How do you grip a protein surface on which greasy and charged side chains lie side by side? Covering a nonpolar group pays only if the shapes fit, and taking a charge out of water costs energy unless it finds a partner. That was the problem facing a nanobody designed against an acyl-CoA thioesterase from Betaproteobacteria. Every structure and every binding outcome you will meet here was computed, and none was measured.

The target: MHRLSMESSKQVVTQRGTTPAPYYANSGPVMHEVLMPVRWGDMDAFAHVNNTVYFRFMEQCRIEWFLKIGAHIEQSDIVPMLVGADCRFIRAIKHPAVARVTIAVGDVGPKVVQTPHEIWVDDTLCAVGDCKIVWISQAANKAIALPEDIRARLVAR

The starting nanobody: QVQLQESGGGLVQAGGSLRLSCAASGYTFTDYPHGWYRQAPGKEREFVAAITRHGYLIYADSVKGRFTISRDNAKNTVYLQMNSLKPEDTAVYYCAAIRSSGIFTMYWGQGTQVTVSS

Co-folded model of the target and the binder:
């Protein structure tokens, strides 16, 4: 979704118009979302949600989605592994707030799956993230080609 | 070594209640999400409920409002309170410890049978 932001409510000099992040903005349909109340303890000394907490938000959403779709292969040593994560911080979040965290499926390569995230408070997009997942054989200790049954689960709605 | 032992299964009439327990040992209990899955004969194992290490609760749509997952960190135990049971809830119920940081993997208990008679 190409989000409306503070820009749509006012003709401000938009960081979105100058921001090179079409990868984050062009994710596929939202596959899962979670509402996460922001805790007072999530705040740093500058009275904003600590930047590391945004990765916890993304992890929570990803875990819930993985549980629902069965991202592991039962009775095998083949498991998903996070191999990259980054986050662009757009607007600070302060307590009290409820973060709405989404996950989508971006590029699905031969081995690497991109899972873009968005973090919203009300109608304000506060952060966008990008996580990269591979499936590994634990016995071989290496990434493998994306199993076909996993590929099917990632795109099923 | 991770060990999970379920208990509390049994036979119950439709509309009744059961409470499952899962005693955990061999790892730092509070570092991991825990969950319940179930498997009916001839079906794939399906997700029922989970509690994350930060205390967030996740339920399958089919059990939402009827089942409650909880834990007691002092006893290293996860619970599933099952109310308003239906015959379609009949299954072997499995406790799981979920490794979710980096690598996503599941450690399973042996399962406990729940049978709901109509």
């Amino acid at each position: 979704m190409h989000r409306l932001s503070m820009e749509s409510s006012k003709q401000v000099v938009t960081q979105r118009g100058t921001t090179p992040a079409p990868y984050y903005a062009n994710s596929g349909p939202v596959m899962h979302e979670v509402l996460m109340p922001v805790r007072w303890g999530d705040m740093d000394a500058f009275a904003h949600v600590n930047n590391t907490v945004y990765f916890r938000f993304m992890e929570q959403c990803r875990i819930e989605w993985f549980l629902k779709i069965g991202a592991h292969i039962e009775q095998s040593d083949i498991v998903p592994m996070l191999v990259g994560a980054d986050c662009r911080f757009i607007r600070a979040i302060k307590h009290p707030a409820v973060a709405r965290v989404t996950i989508a499926v971006g590029d699905v390569g031969p081995k690497v799956v991109q899972t873009p995230h968005e973090i919203w408070v009300d109608d304000t997009l506060c952060a966008v993230g990008d996580c990269k997942i591979v499936w590994i054989s634990q016995a071989a200790n290496k990434a493998i080609a994306l199993p076909e049954d996993i590929r099917a689960r990632l795109v099923a709605r | 070594q991770v060990q999970l032992q379920e208990s509390g299964g049994g036979l119950v009439q439709a509309g009744g209640s059961l409470r499952l327990s899962c005693a955990a040992s061999g790892y730092t209990f509070t570092d991991y999400p825990h969950g319940w899955y179930r498997q009916a004969p001839g079906k794939e194992r399906e997700f029922v409920a989970a509690i994350t290490r930060h205390g967030y609760l996740i339920y399958a749509d089919s059990v939402k409002g009827r089942f409650t997952i909880s834990r007691d960190n002092a006893k290293n135990t996860v619970y599933l309170q099952m109310n308003s049971l239906k015959p379609e809830d009949t299954a072997v119920y499995y406790c799981a410890a979920i490794r979710s940081s980096g690598i996503f993997t599941m450690y399973w208990g042996q399962g406990t049978q729940v049978t709901v008679s109509s």

Residues are numbered sequentially along each chain, with no antibody numbering scheme. Each trial mutated the best binder so far, which I will call the parent. At the outset, the parent could not be placed on the target with confidence, so its residues had no contacts we could name.

Trial 1 changed Phe104 to Leu in the binder's CDR3 loop. The mutation likely made a looser binder than the parent, by prediction. Leucine keeps the position greasy while giving up the aromatic ring, but with no reliable pose, there were no contacts to explain the loss.

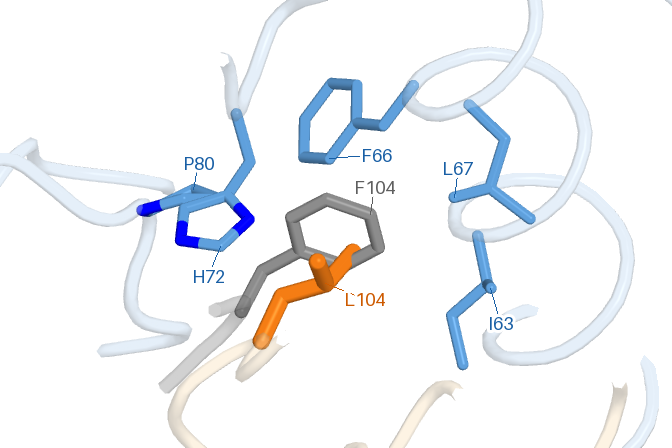
Phe104 to Leu near target Phe66, Leu67 and Pro80, with the old side chain gray, the new one orange and the target's residues blue. The close-ups each come from a single predicted structure, whose polar contacts are dashed; the discussion ignores those that don't recur across predictions.

Trial 2 combined His54 to Tyr in CDR2 with Ser101 to Gly and Phe104 to Met in CDR3. The binder bearing them was predicted to engage the target about as tightly as the parent. Its placement stayed uncertain, and the mutations were not kept.

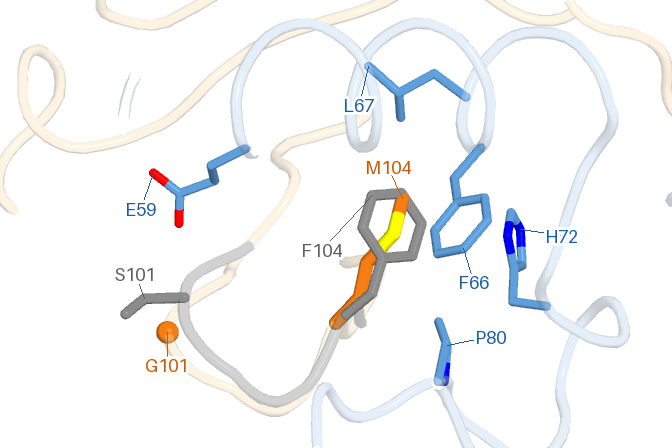
Phe104 to Met and Ser101 to Gly, with target Glu59, Phe66, Leu67 and Pro80.

Trial 3 made Ile58 to Val in CDR2, with Ser101 to Gln and Gly102 to Ser in CDR3. With these installed, the binder was expected to prove inferior. Losing a glycine can restrict a loop's shape, though no pose emerged to support that idea.

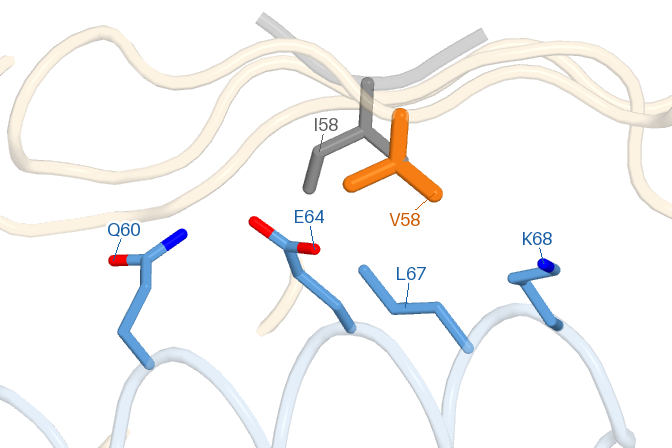
Ile58 to Val, with target Gln60, Glu64, Leu67 and Lys68.

Trial 4 stripped away a CDR2 side chain with Tyr56 to Gly. In the prediction, this made the binder neither tighter nor looser. It still had no settled pose, and the parent stayed. Apparently the ring was contributing little at this stage.

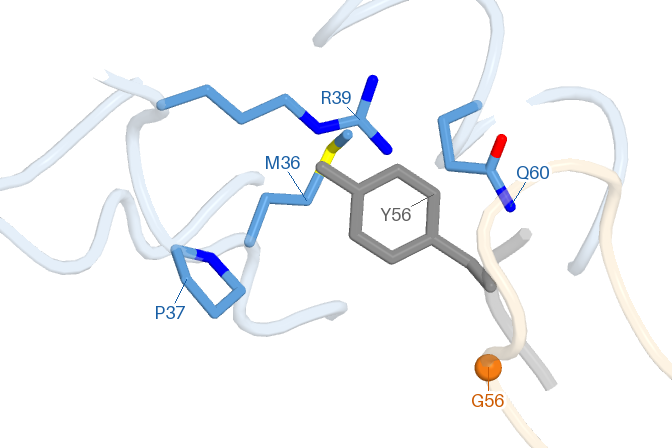
Tyr56 to Gly, with target Met36, Pro37, Arg39 and Gln60.

Trial 5 paired Tyr56 to Ala with two CDR3 mutations, Gly102 to Phe and Thr105 to Tyr. This binder, also unplaced, was modelled as engaging less tightly than the parent. Since removing the ring at 56 had been harmless, the new bulk in CDR3 was the likelier culprit.

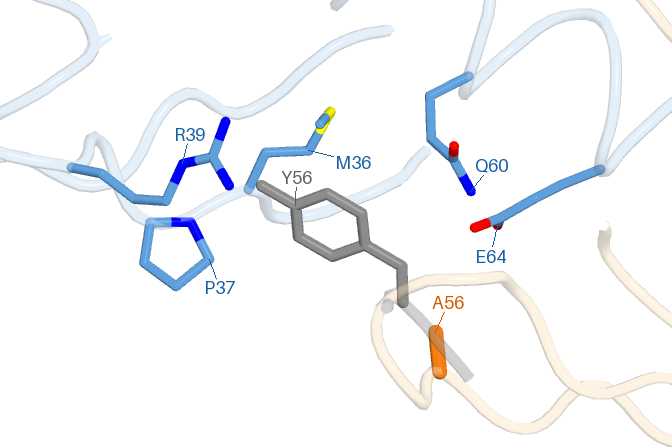
Tyr56 to Ala, with target Met36, Pro37, Arg39 and Glu64.

Trial 6 tried Phe104 to Trp. With the larger ring installed, the binder was predicted to be inferior, and its position remained unresolved. Neither shrinking nor enlarging this side chain had helped the starting design.

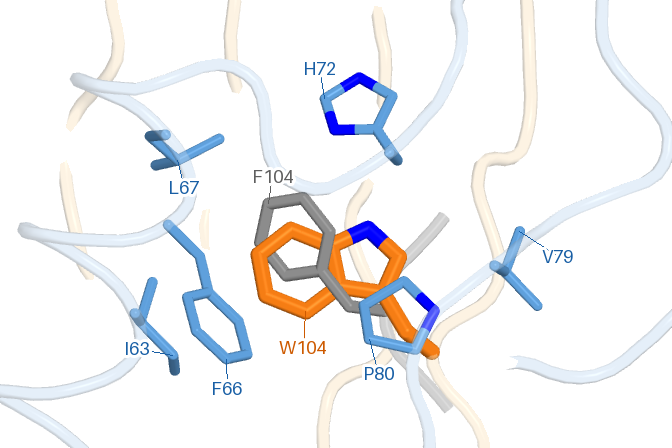
Phe104 to Trp, with target Ile63, Phe66, Leu67 and Pro80.

Trial 7 changed Ser100 to Leu, putting a branched hydrocarbon where CDR3 had a small hydroxyl group. The computed result was a looser binder. Without a trustworthy pose, the reason stayed open.

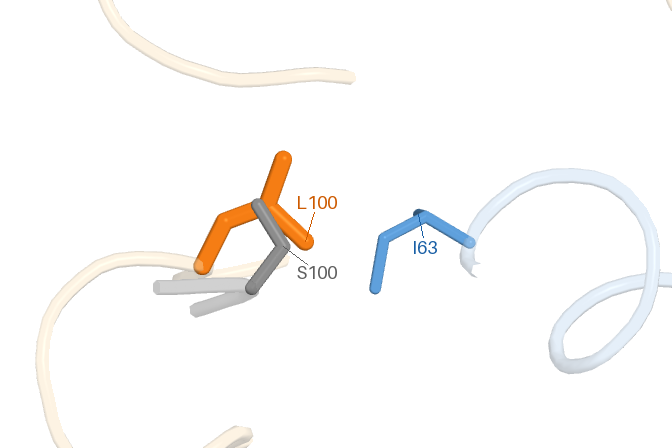
Ser100 to Leu, with target Ile63.

Trial 8 made Arg53 to Tyr in CDR2 and Met106 to Asp in CDR3, both shifting the charge toward negative. The binder bearing them was predicted to hold the target less tightly. It too lacked a dependable pose, and the starting design remained the parent.

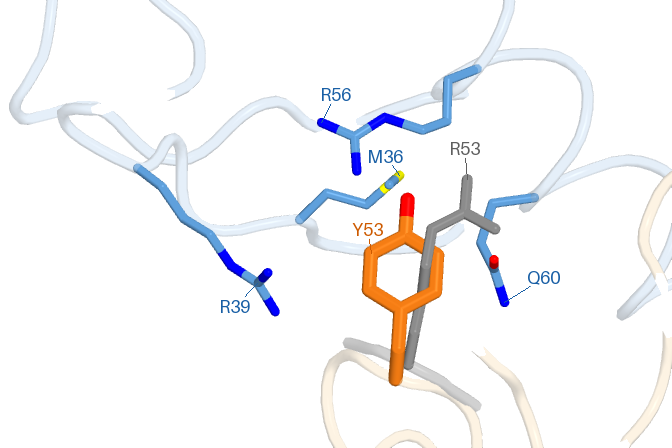
Arg53 to Tyr, with the old binder laid onto the new pose, near target Met36, Arg39, Arg56 and Gln60.

Trial 9 made His54 to Asp in CDR2 and Thr105 to Ser in CDR3. With these installed, the binder was predicted to be superior, and it became the parent. Now we had a pose to read. Asp54 formed salt bridges with the target's Arg39 and Arg56, and also lay against Arg39 with a backbone hydrogen bond to it. Ser105 rested on target Val79. A carboxylate facing arginines is an attractive explanation, although the two mutations were never separated.

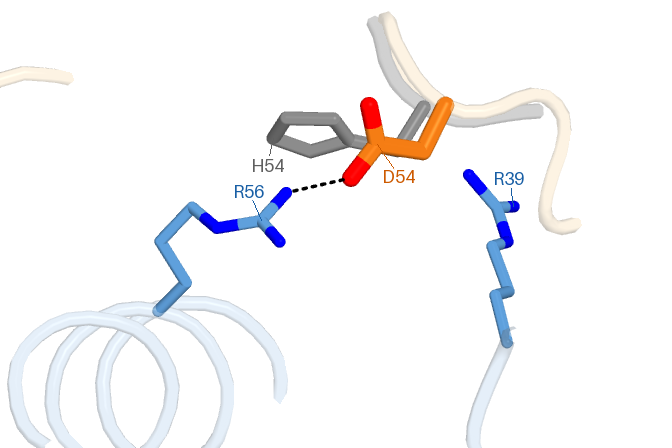
His54 to Asp, with target Arg39 and Arg56.

Trial 10 combined Pro33 to Phe in CDR1 with Phe104 to Leu. Pro33 had no lasting contact, while Phe104 nestled against target Phe66, Leu67 and Pro80, its backbone hydrogen-bonded to that of Pro80. The pair left predicted binding neither tighter nor looser, and was set aside. Phe33 reached target Ile63. Leu104 kept its hold on Pro80 but traded Phe66 and Leu67 for Ile63. Elsewhere, binder Tyr37 and Ile98 picked up target Leu67 and binder Phe47 met target Lys68, while Ser105 left Val79. Gains and losses may have cancelled.

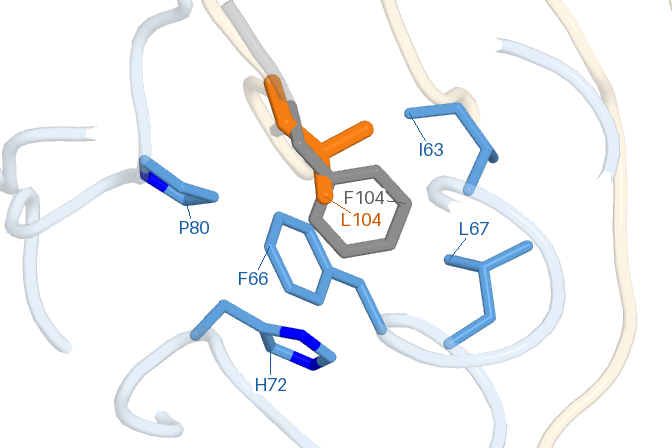
Phe104 to Leu, with target Ile63, Phe66, Leu67 and Pro80.

Trial 11 made Ser101 to Gly, Ile103 to Met and Ser105 to Arg. On the target, Ser101 had grazed Glu59, Ile103 had lain against Val79, Met81 and Ile136, and Ser105 against Val79. This binder was computed to engage less tightly than the parent. Gly101 still skimmed Glu59, Met103 exchanged Ile136 for Gln138, and Arg105 hydrogen-bonded to Gln138. Binder Phe104 lost target Leu67, but neighbouring CDR3 residues gained contacts, so the structure gave no clear reason for the decline.

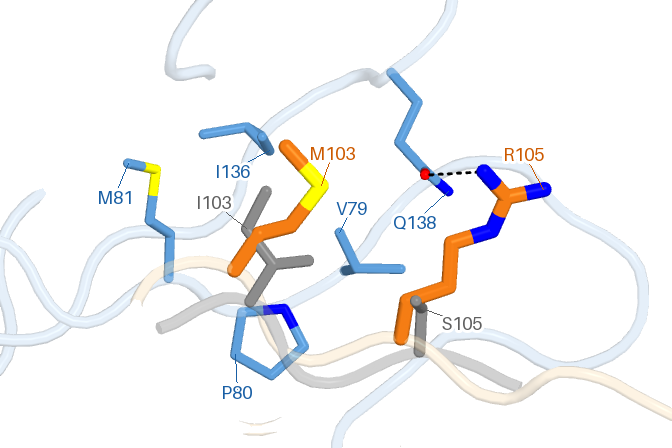
Ile103 to Met and Ser105 to Arg, with target Val79, Met81, Ile136 and Gln138.

Trial 12 joined Ser100 to Glu with Phe104 to Leu. Ser100 had sat against target Ile63, and Phe104 in its patch of Phe66, Leu67 and Pro80. With both installed, the binder was predicted to be far inferior, and could no longer be placed reliably. Leu104 had been tolerated in trial 10, so suspicion fell on the glutamate, a charge brought up against nonpolar Ile63 and near the target's acidic Glu59. Leucine at 100 had also fared badly, so size may have mattered too.

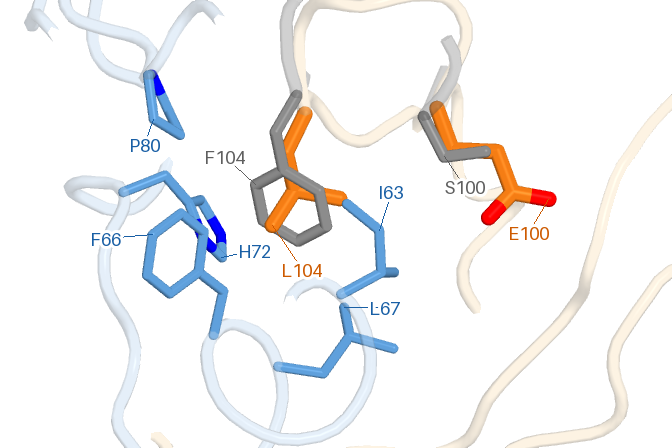
Phe104 to Leu and Ser100 to Glu, with target Ile63, Phe66, Leu67 and Pro80.

Trial 13 made Tyr56 to Arg, Ile103 to Met and Phe104 to Leu. Tyr56 had covered target Met36, Pro37 and Arg39, hydrogen-bonding to the Pro37 backbone, while Ile103 and Phe104 held the nonpolar patches we just saw. Together the mutations were predicted to make a tighter binder, the new parent. The binder's Arg56 formed a salt bridge with target Glu64, lay along Gln60 and hydrogen-bonded to the backbone of Leu35. Met103 touched target Val79, Met81 and Gln138, and Leu104 preserved the phenylalanine's contacts. In the framework, binder Glu44 paired with target Arg153, while Arg45 and Phe47 met target Gln75 and Lys68. The new charge pairs plausibly helped, but no single mutation could claim the gain.

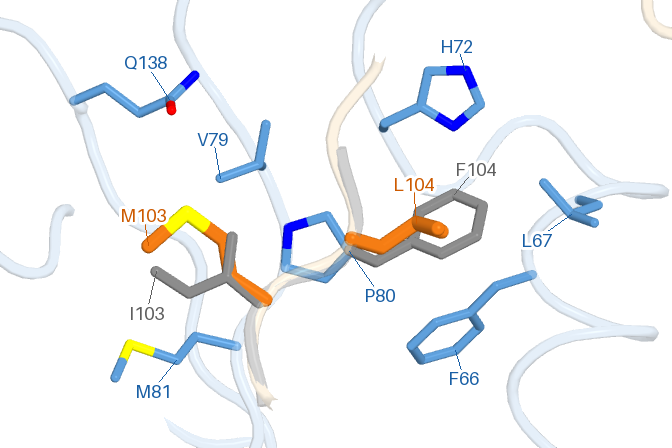
Phe104 to Leu and Ile103 to Met, with target Phe66, Leu67, Pro80, Met81 and Gln138.

Trial 14 reworked CDR2 with Arg56 to Tyr, Ile58 to Phe and Tyr59 to Leu. Arg56 had engaged target Leu35, Gln60 and Glu64, Ile58 had leaned on Glu64 and Lys68, and Tyr59 had only brushed Lys68. The variant was predicted to engage far less tightly than the parent, and its pose became uncertain. An earlier parent had accommodated Tyr56, so its return seemed an incomplete explanation. A rigid ring at 58 may have crowded the target helix.

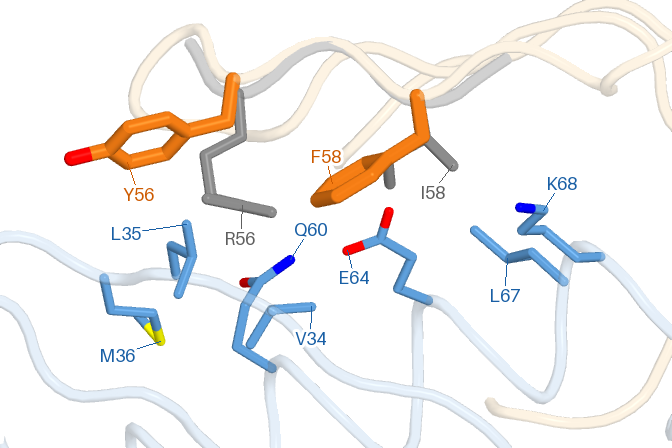
Arg56 to Tyr and Ile58 to Phe, with the variant laid onto the earlier design's pose, near target Leu35, Gln60, Glu64 and Lys68.

Trial 15 tested Pro33 to Phe alone, where the proline still made no steady contact. With it installed, the binder was expected to prove superior, and it took over as parent. Phe33 settled on target Ile63. Binder Tyr37 gained a hydrogen bond to the target's Leu67 backbone, and Trp108 reached target His72, although binder Arg45 left target Gln75 and Asp61 lost a salt bridge to target Lys68. Here the credit belonged to one mutation, probably because the ring covered nonpolar surface that proline could not reach.

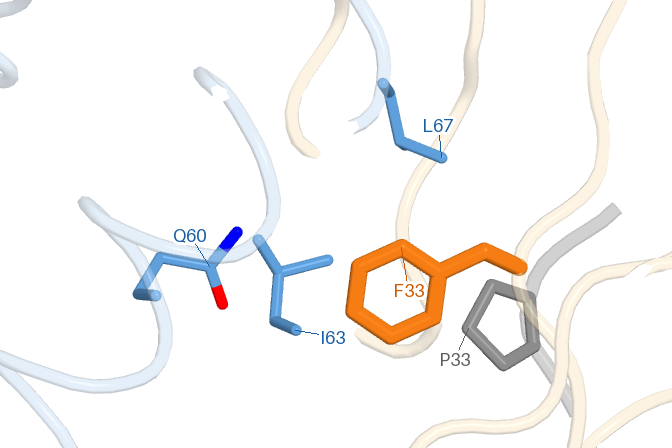
Pro33 to Phe, with target Gln60, Ile63 and Leu67.

Trial 16 made Phe33 to Tyr, Asp54 to Thr and Arg56 to His. These replaced the ring on target Ile63 and the residues salt-bridged to target Arg39 and Glu64. The modelled binder came out neither tighter nor looser, so the parent stayed. Tyr33 still covered Ile63, Thr54 just grazed target Gln60, and His56 touched target Val34 and hydrogen-bonded to Glu64. Binder Tyr37 slipped off target His72. By now those salt bridges seemed dispensable, perhaps because exposed charge pairs gain little over contact with water.

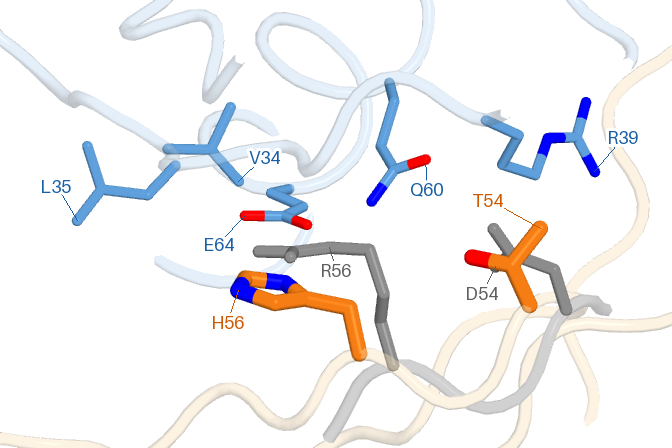
Arg56 to His and Asp54 to Thr, with target Val34, Arg39, Gln60 and Glu64.

Trial 17 returned to Ser101 to Gly and Ser105 to Arg. In this parent, Ser101 had no persistent partner and Ser105 hydrogen-bonded to target Gln138. The binder bearing both was predicted to engage about as tightly as the parent, which was retained. Gly101 skimmed target Glu59, and Arg105 kept the bond to Gln138, suggesting that either polar side chain could serve. Both mutations had been part of the setback in trial 11, so their effect may depend on the surrounding sequence.

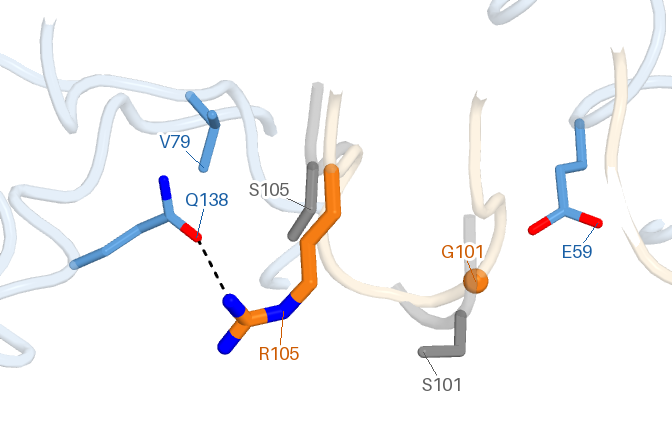
Ser105 to Arg and Ser101 to Gly, with target Glu59, Val79 and Gln138.

Trial 18 made Gly102 to Thr, Leu104 to Glu and Ser105 to Glu. Gly102 and Leu104 had paired backbone to backbone with target Leu82 and Pro80, Leu104 had also filled the patch at Phe66 and Leu67, and Ser105 had held Gln138. With these installed, the binder was predicted to be far inferior. Both backbone pairings vanished. Thr102 hardly reached Pro80, Glu104 had only a backbone hydrogen bond to Gln138, and Glu105 found no stable partner. Binder Met103 moved from target Val79 and Met81 to Phe66 and His72, and Trp108 lost His72. A charge at a greasy position, together with the loss of a flexible glycine, probably pulled the loop out of register.

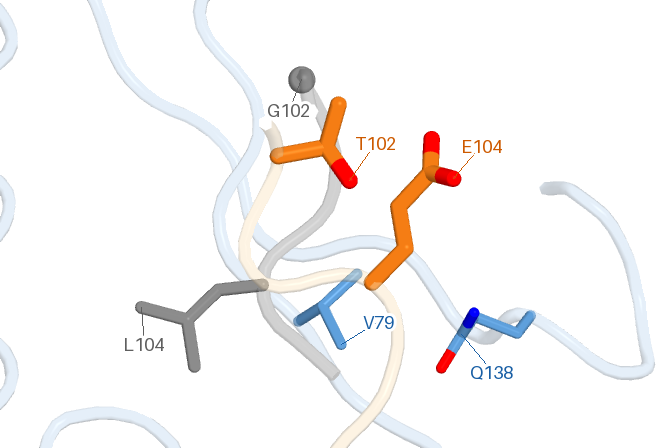
Leu104 to Glu and Gly102 to Thr, with the old binder laid onto the new pose, near target Val79 and Gln138.

The best design overall was therefore the one from trial 15, carrying Phe33, Asp54, Arg56, Met103, Leu104 and Ser105. Its predicted binding was far better than the start's, with moderate confidence in the modelled interface.

Its sequence: QVQLQESGGGLVQAGGSLRLSCAASGYTFTDYFHGWYRQAPGKEREFVAAITRDGRLIYADSVKGRFTISRDNAKNTVYLQMNSLKPEDTAVYYCAAIRSSGMLSMYWGQGTQVTVSS

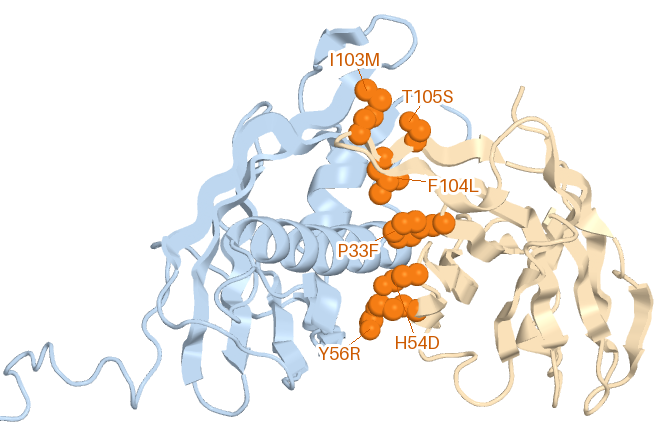
The whole final complex, with the target pale blue, the binder pale orange and the side chains that differ from the start as orange spheres.

So what did this target want? The predictions favored a CDR3 that pairs its backbone with target Pro80 and Leu82, with glycine at binder position 102. They favored nonpolar side chains at 103, against target Val79 and Met81, and at 104, against Phe66, Leu67 and Pro80. An aromatic ring at 33, covering target Ile63, was the one gain traced to a single mutation. The framework contributed as well, with binder Tyr37, Phe47 and Trp108 along target Leu67, Lys68 and His72, binder Gln39 and Arg45 on target Glu74, and binder Glu44 opposite target Arg153.

The polar positions were more forgiving. Binder Asp54 and Arg56 complemented target Arg39 and Glu64, yet threonine and histidine sufficed in one combination, and either serine or arginine at 105 could reach target Gln138. The predictions argued against enlarging binder Ser100 or Gly102, against a ring in place of Ile58, and above all against acidic side chains at 100 or 104, though most of those warnings came from mutations made in groups.